# Reading a minibinder interface on the ribosomal silencing factor RsfS

A tryptophan on a strand of RsfS marks the site studied here, with aliphatic and acidic residues on nearby strands and loops and more aromatic rings in a helical region. The target is ribosomal silencing factor RsfS from a Gammaproteobacteria bacterium, possibly just one domain of it, and the binder is a 94-residue minibinder.

Target sequence: MKTRDLLELSLSALNEVKGKDISCLEVSELTDLTDFMVIVTGNTIRQVRALADNLIVSAKRNDVKIIGVEGYSEGDWTLVDLGDLVVHIMLPEARKFYDLEKLWAIHLRADTDQDF

Starting binder: NRARILVLELFLAYAEEILEDLKEAAEEGDEEALEEAAEKLKEFIEIVVHFLRGIGLVEPEEFEVEFETPEEPIETAEEIIEVLREAIEELRAQ

Predicted starting complex, target first:
Amino acid sequence: MKTRDLLELSLSALNEVKGKDISCLEVSELTDLTDFMVIVTGNTIRQVRALADNLIVSAKRNDVKIIGVEGYSEGDWTLVDLGDLVVHIMLPEARKFYDLEKLWAIHLRADTDQDF
Amino acid sequence: NRARILVLELFLAYAEEILEDLKEAAEEGDEEALEEAAEKLKEFIEIVVHFLRGIGLVEPEEFEVEFETPEEPIETAEEIIEVLREAIEELRAQ
Repeated sequence: MKTRDLLELSLSALNEVKGKDISCLEVSELTDLTDFMVIVTGNTIRQVRALADNLIVSAKRNDVKIIGVEGYSEGDWTLVDLGDLVVHIMLPEARKFYDLEKLWAIHLRADTDQDF
Repeated sequence: NRARILVLELFLAYAEEILEDLKEAAEEGDEEALEEAAEKLKEFIEIVVHFLRGIGLVEPEEFEVEFETPEEPIETAEEIIEVLREAIEELRAQ
């Protein structure tokens, strides 16, 4: 599956469960681990889990391997590793505290925003 | 562990930028730039420590955050970078 198709599949799955403030960052120049990082907010631990569950189900239905899932039990920050894409599903407090987009902005002097 | 290593790589890259800013400010004698970079470092230490504790890695609780000379925040930034590199290696070994 092409990375753009994986991104579209993932964004659709997150929107189905009303994921909020979806941000997509290209990270291939910083790390060899993945190509994109998606950050999305779930307002409750239950919604964070539902976002993760729907993403995983959608990926499996499209023959995408789930490489890893971290933080599912705690629910304040769940990481779903789809290979070329890693999805960060966070409570509002966790997202504000870590502020991953700010950390990323230092390395992206030119906005590399892509049509996703 | 790959996703957590990604977060640590983000942290490492950010720490390296802070270190570069600190060194540049110290070389130029730019006290305002030095204070700004040192403040970023203080805020970042809290984030790193919180993340490492959350994933079960043991970290020193005594990063120096009160700086009297330009060299002190540089030394602290270098220590954070080493801690992050060790954390990445630890997770890769798992």

All structures and verdicts here come from computation, and no affinity has been measured.

The binder's first helix runs along the site, while its second meets target Phe97 and Tyr98. Every mutation is in the binder, and each mutant is compared with the incumbent, the best design so far.

## Arg2Leu

Can leucine replace arginine at the start of the first helix?

Prediction: The mutant scores below the incumbent. Binder Arg2 forms a salt bridge with target Asp81, hydrogen-bonds to the backbone of Leu33 and Gly83, and lies against Ile67. With leucine, no reliable binding arrangement emerges. Its side chain offers neither charge nor hydrogen bonds, so an anchor has probably been lost.

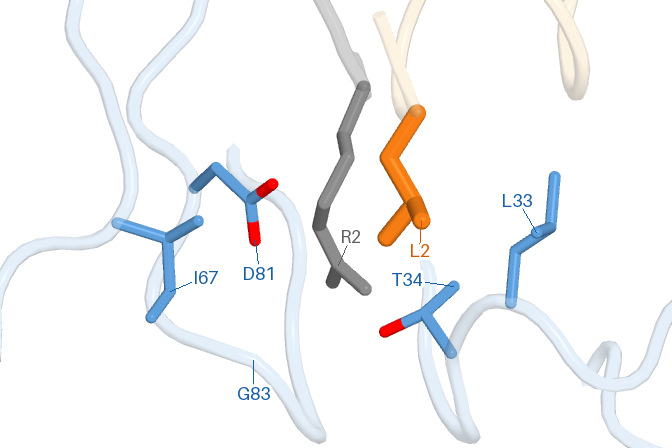
Arg2Leu near target Leu33, Asp81 and Gly83, with the old side chain gray, the new one orange and target residues blue. The close-ups each come from a single predicted structure, whose polar contacts are dashed; only those that persist from model to model count as bonds in the text.

## Ala13Ser

What does adding a hydroxyl midway along the first helix do?

Prediction: This mutation is expected to reduce affinity. Alanine rests against target His107, whereas serine only grazes His107 and Leu30, and binder Glu17 loses its contact with Ile106. The hydroxyl finds no steady partner, which may leave nothing to offset serine's weaker preference for helices.

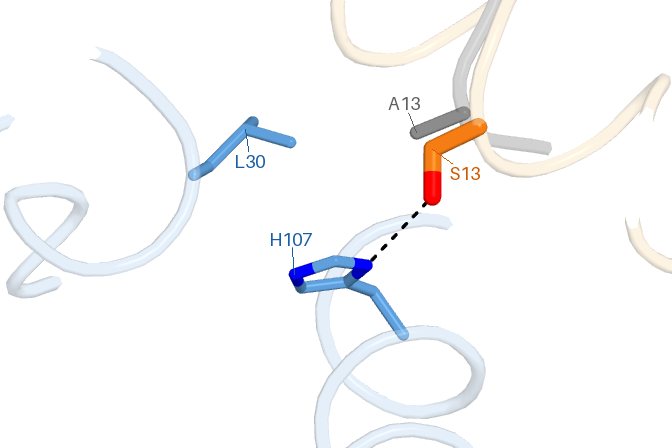
Ala13Ser with target Leu30 and His107.

## Phe11Ser

How does a small polar residue fare in place of this first-helix ring?

Prediction: The change is computed to be unfavorable. Binder Phe11 nestles against target Tyr98 and Leu103, and the serine mutant cannot be placed on the target with confidence. Removing the ring likely leaves a gap against these hydrophobic side chains.

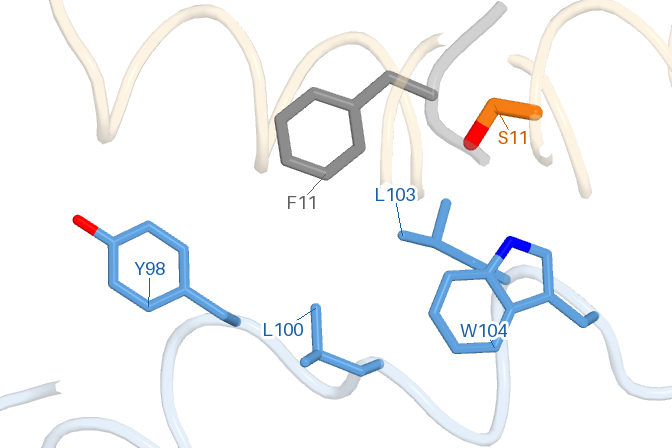
Phe11Ser with target Tyr98, Leu100, Leu103 and Trp104.

## Leu6Arg

What happens when position 6 of the first helix gains a positive charge?

Prediction: The effect is predicted to be neutral, and the incumbent stays. Leucine touches target Thr31, Thr34 and Val86; arginine instead pairs with Asp81 and hydrogen-bonds to the Leu33 backbone. The binder shifts, and its Arg2 loses the bonds to target Leu33 and Gly83. The new arginine seems to take over part of that role, for no net gain.

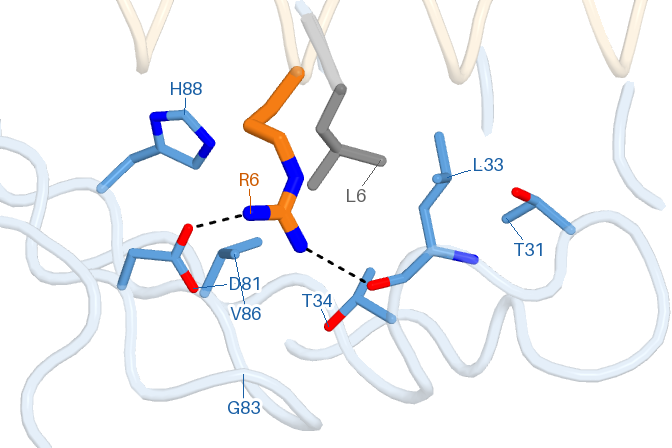
Leu6Arg with target Thr31, Leu33, Thr34, Asp81 and Val86.

## Glu17Asp

Does it matter if this first-helix acid is one carbon shorter?

Prediction: The mutant scores level with the incumbent and is set aside. Glutamate leans on target Ile106, while aspartate forms a hydrogen bond with His107. One modest contact appears to substitute for another.

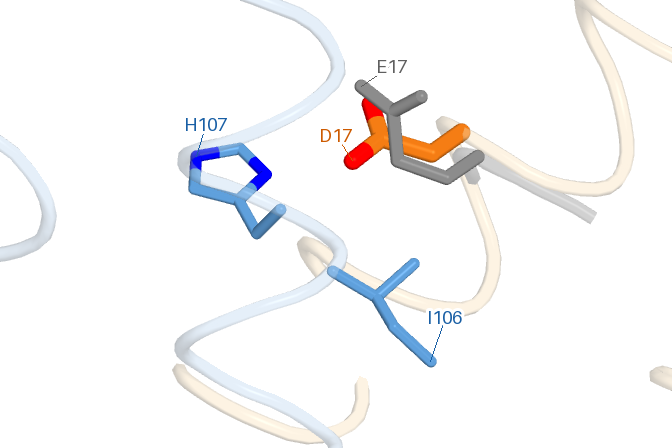
Glu17Asp with target Ile106 and His107.

## Arg2Trp

How does a large ring with a hydrogen-bond donor do at position 2?

Prediction: Tryptophan is predicted to be deleterious. It touches and hydrogen-bonds to target Asp81, but the salt bridge and the bonds to the Leu33 and Gly83 backbone are gone. The binder moves, also breaking the salt bridge between its Arg4 and target Glu70. Together with the leucine mutant, this suggests that the spot needs arginine's charge and multiple donors.

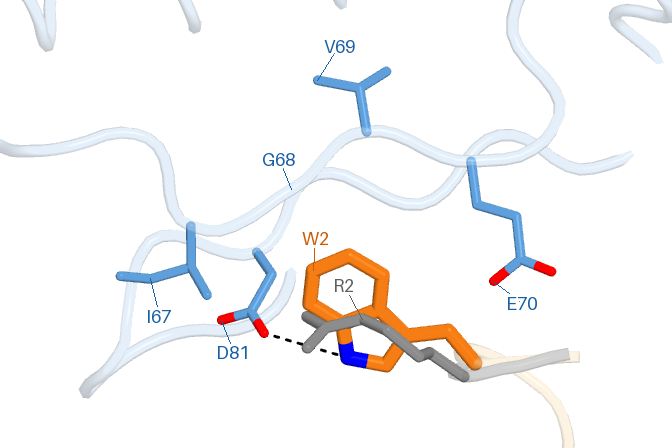
Arg2Trp with target Ile67, Glu70 and Asp81, the old binder overlaid on the new pose.

## Leu10Val

What follows from a shorter, branched side chain at position 10 of the first helix?

Prediction: Affinity is expected to fall. Leucine reaches target Leu30 and Met37, whereas valine contacts Leu103 and Trp104, and binder Tyr14 loses touch with Ile106. Valine is still hydrophobic, but it probably fills less of the space among these residues.

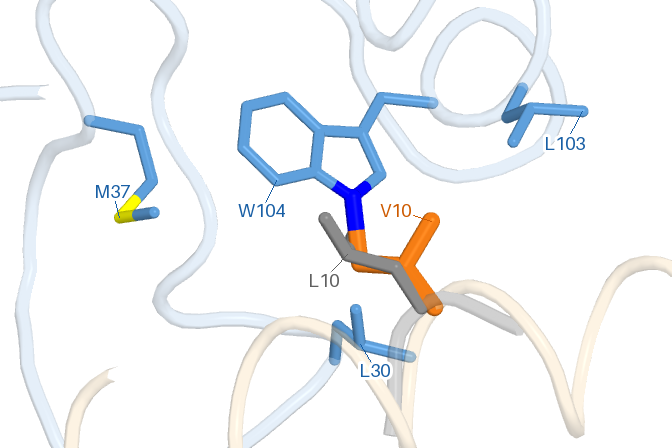
Leu10Val with target Leu30, Met37, Leu103 and Trp104.

## Glu46Lys

What does reversing a charge on the second helix do?

Prediction: The reversal is predicted to be harmless, though it brings no advance. Glutamate lies against target Phe97 and lysine merely brushes it. Neither forms a salt bridge with the target, which may explain why the sign of the charge matters little.

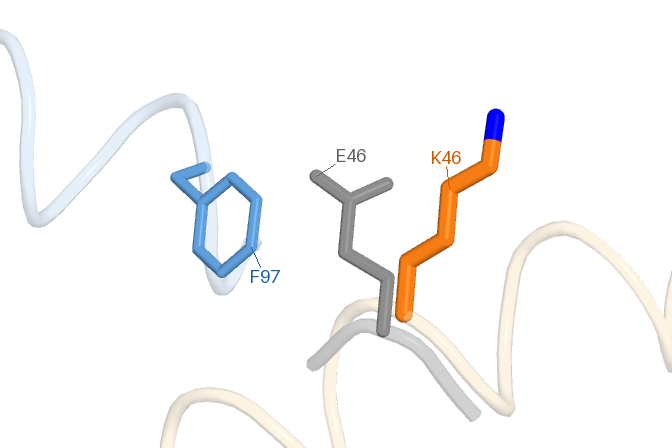
Glu46Lys with target Phe97.

## Ala3Phe

How does the first turn of the first helix respond to an aromatic ring?

Prediction: The mutant scores below the incumbent. Binder Ala3 sits against target Leu79 on a strand, and with phenylalanine no dependable pose is found. A plausible reading is that the helix lies too close to the strand here to admit a ring.

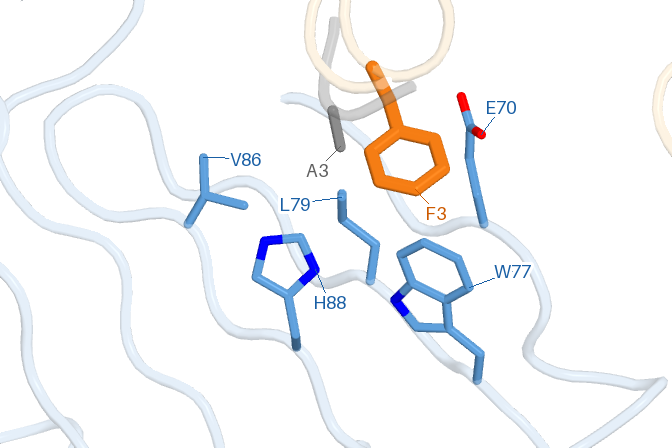
Ala3Phe with target Glu70, Trp77, Leu79, Val86 and His88.

## Glu46Asp

What if position 46 keeps its charge but becomes shorter?

Prediction: No real change in affinity is expected, so the incumbent remains. Aspartate hardly reaches target Phe97, and binder Glu43 gains a salt bridge with Lys102. As with lysine, loosening the contact with Phe97 seems to cost little.

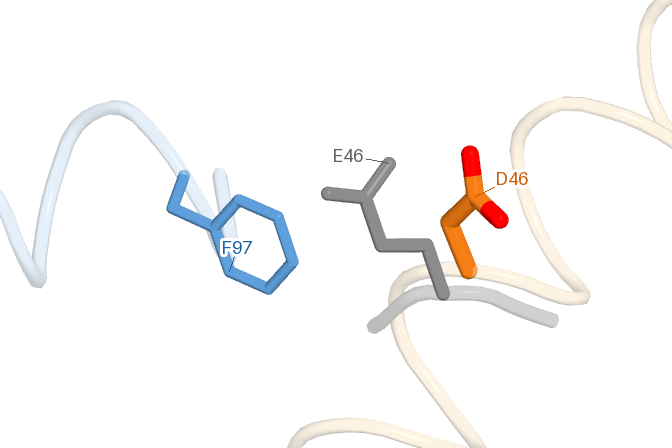
Glu46Asp with target Phe97.

## Phe11Val

Can a smaller hydrophobic residue stand in for the ring at position 11?

Prediction: Valine is predicted to be harmful. As with serine, the mutant has no trustworthy pose to replace the one in which phenylalanine meets target Tyr98 and Leu103. Hydrophobicity alone appears insufficient, and the ring's size or flat shape probably matters.

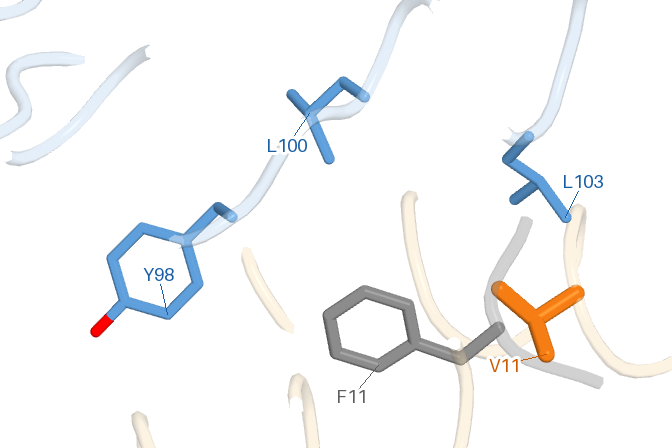
Phe11Val with target Tyr98, Leu100 and Leu103.

## Arg4Tyr

What comes of exchanging a charge for a ring near the start of the first helix?

Prediction: This mutation is expected to enhance affinity greatly, and the mutant becomes the incumbent. Arginine touches target Glu70 and forms a salt bridge with it. Tyrosine gives up the bridge but packs against both Glu70 and Leu79. An exposed salt bridge competes with water, so covering the leucine with a ring may be worth much more.

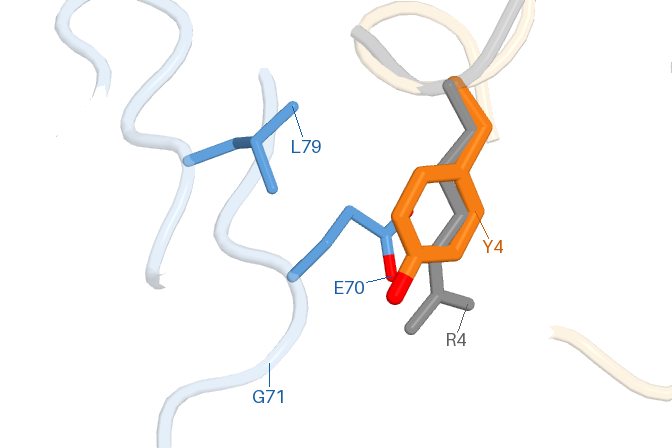
Arg4Tyr with target Glu70, Gly71 and Leu79.

## Glu20Lys

How does a charge reversal farther along the first helix fare?

Prediction: It is computed to be neutral and is not kept. Neither glutamate nor lysine makes a lasting contact with the target, so the interface has little reason to prefer either.

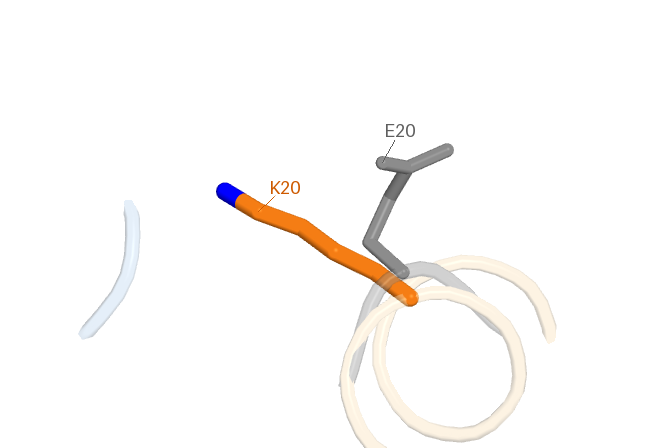
Glu20Lys, with no target residue near enough to be drawn.

## Ala3Pro

What does proline do at position 3, next to the new tyrosine?

Prediction: The mutant scores far below the incumbent. Proline keeps alanine's contact with target Leu79 and adds Glu70, but binder Leu6 loses Thr34 and binder Glu46 loses Phe97. These changes do not fully explain so large a drop. Like phenylalanine, proline may be too bulky to let the helix seat properly.

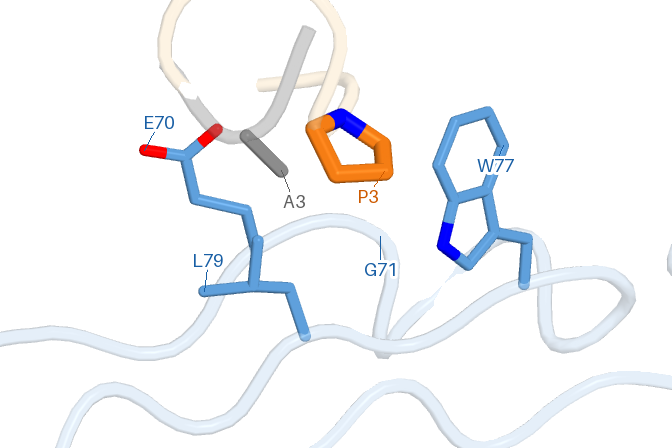
Ala3Pro with target Glu70, Trp77 and Leu79, the old binder overlaid on the new pose.

## Glu17Gln

What happens when position 17 keeps its length but loses its charge?

Prediction: The mutant scores about the same as the incumbent, which stays. Glutamine rests on target Ile106 just as glutamate does, suggesting that this contact does not depend on charge.

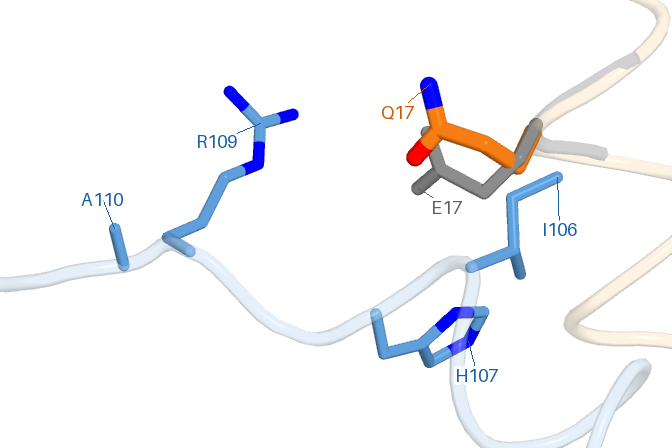
Glu17Gln with target Ile106, His107 and Arg109.

## Leu6Ile

Does moving a methyl branch at position 6 make a difference?

Prediction: The mutation is predicted to be beneficial and joins Arg4Tyr in the new incumbent. Leucine contacts target Thr31, Thr34 and Val86, while isoleucine contacts Leu33 and Thr34. The two are the same size, so the gain probably reflects shape, with the branch nearer the backbone fitting this target loop more snugly.

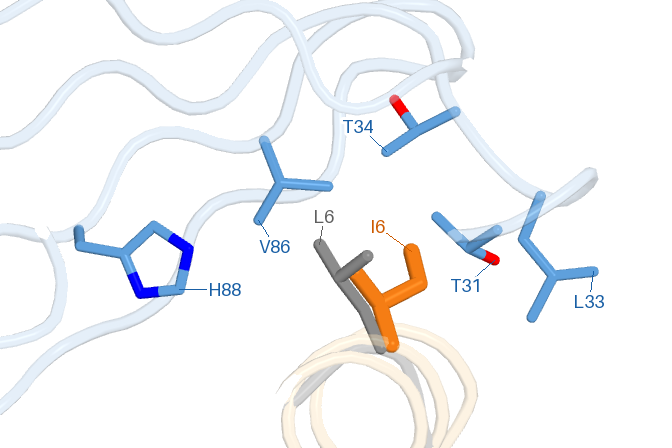
Leu6Ile with target Thr31, Leu33, Thr34 and Val86.

## Glu17Gln on Arg4Tyr + Leu6Ile

How does glutamine at position 17 fare with isoleucine now at position 6?

Prediction: It is predicted to be neutral again and is left out. This time glutamine gives up glutamate's contact with target Ile106 and only skims His107. That contact therefore looks dispensable.

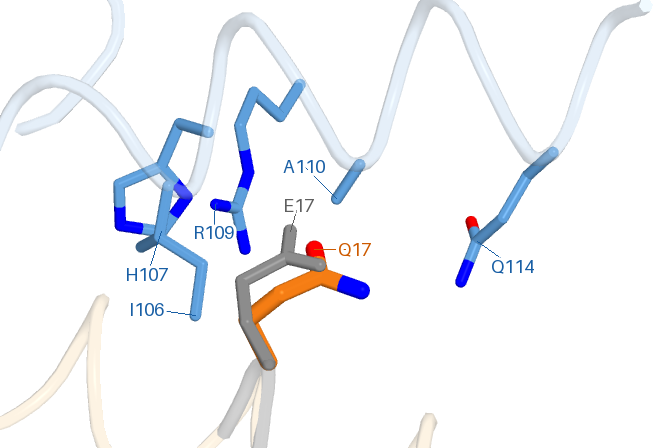
Glu17Gln with target Ile106, His107, Arg109 and Gln114.

## Leu10Asn

Can a polar side chain of similar shape replace leucine at position 10?

Prediction: Asparagine is computed to be strongly unfavorable. In this incumbent, binder Leu10 is surrounded by target Met37, Leu100, Leu103 and Trp104. Asparagine touches Leu30 and Trp104 and hydrogen-bonds to the latter, but loses the other partners. That bond probably cannot repay the cost of putting an amide in an oily pocket.

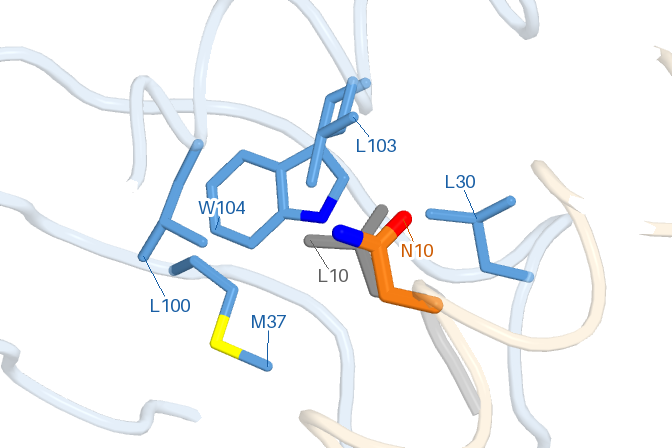
Leu10Asn with target Leu30, Met37, Leu100, Leu103 and Trp104.

## Ala13Met

What does a long, flexible, nonpolar side chain do at position 13?

Prediction: The mutant scores on a par with the incumbent and is not adopted. Alanine now only grazes target Leu30, whereas methionine lies against Leu30, Trp104, Ile106 and His107. Binder Leu10 gains contact with Leu30, and binder Glu9 stops packing against Thr31. The extra contacts bring no evident gain, perhaps because pinning down a flexible chain has its own cost.

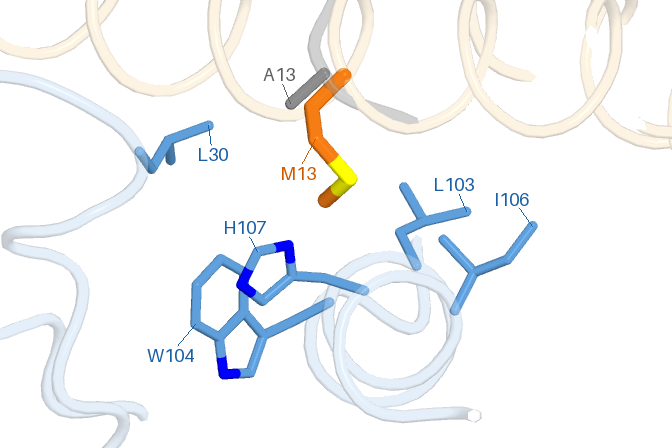
Ala13Met with target Leu30, Trp104, Ile106 and His107.

## The resulting design

The best design is Arg4Tyr + Leu6Ile. It scores far above the starting binder, and its interface is predicted with confidence.

Final binder: NRAYIIVLELFLAYAEEILEDLKEAAEEGDEEALEEAAEKLKEFIEIVVHFLRGIGLVEPEEFEVEFETPEEPIETAEEIIEVLREAIEELRAQ

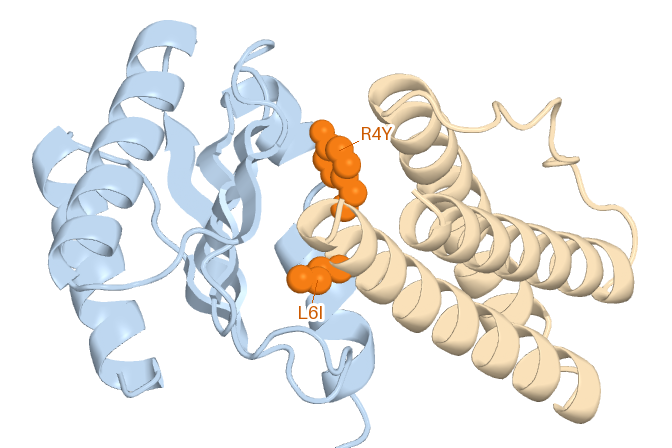
The final complex, with the target pale blue, the binder pale orange and the side chains of Arg4Tyr and Leu6Ile as orange spheres.

## What RsfS wants from a binder

At the start of the first helix, the predictions favor arginine at binder position 2, pairing with target Asp81 and bonding to the Leu33 and Gly83 backbone. They favor a small alanine at position 3 against target Leu79, tyrosine at position 4 over Glu70 and Leu79, and isoleucine at position 6 against Leu33 and Thr34.

Farther along, they favor leucine at binder position 10, among target Met37, Leu100, Leu103 and Trp104, and phenylalanine at position 11 against Tyr98 and Leu103. Binder Val7, Tyr14, Phe44, Ile47, His50 and Phe51 also line the modelled interface, but their importance is untested. Positions 17, 20 and 46 tolerate the polar and charged replacements tried, and position 13 accepts alanine or methionine.

The changes to avoid, by these predictions, are leucine or tryptophan at position 2, phenylalanine or proline at position 3, smaller or polar side chains at positions 10 and 11, and serine at position 13.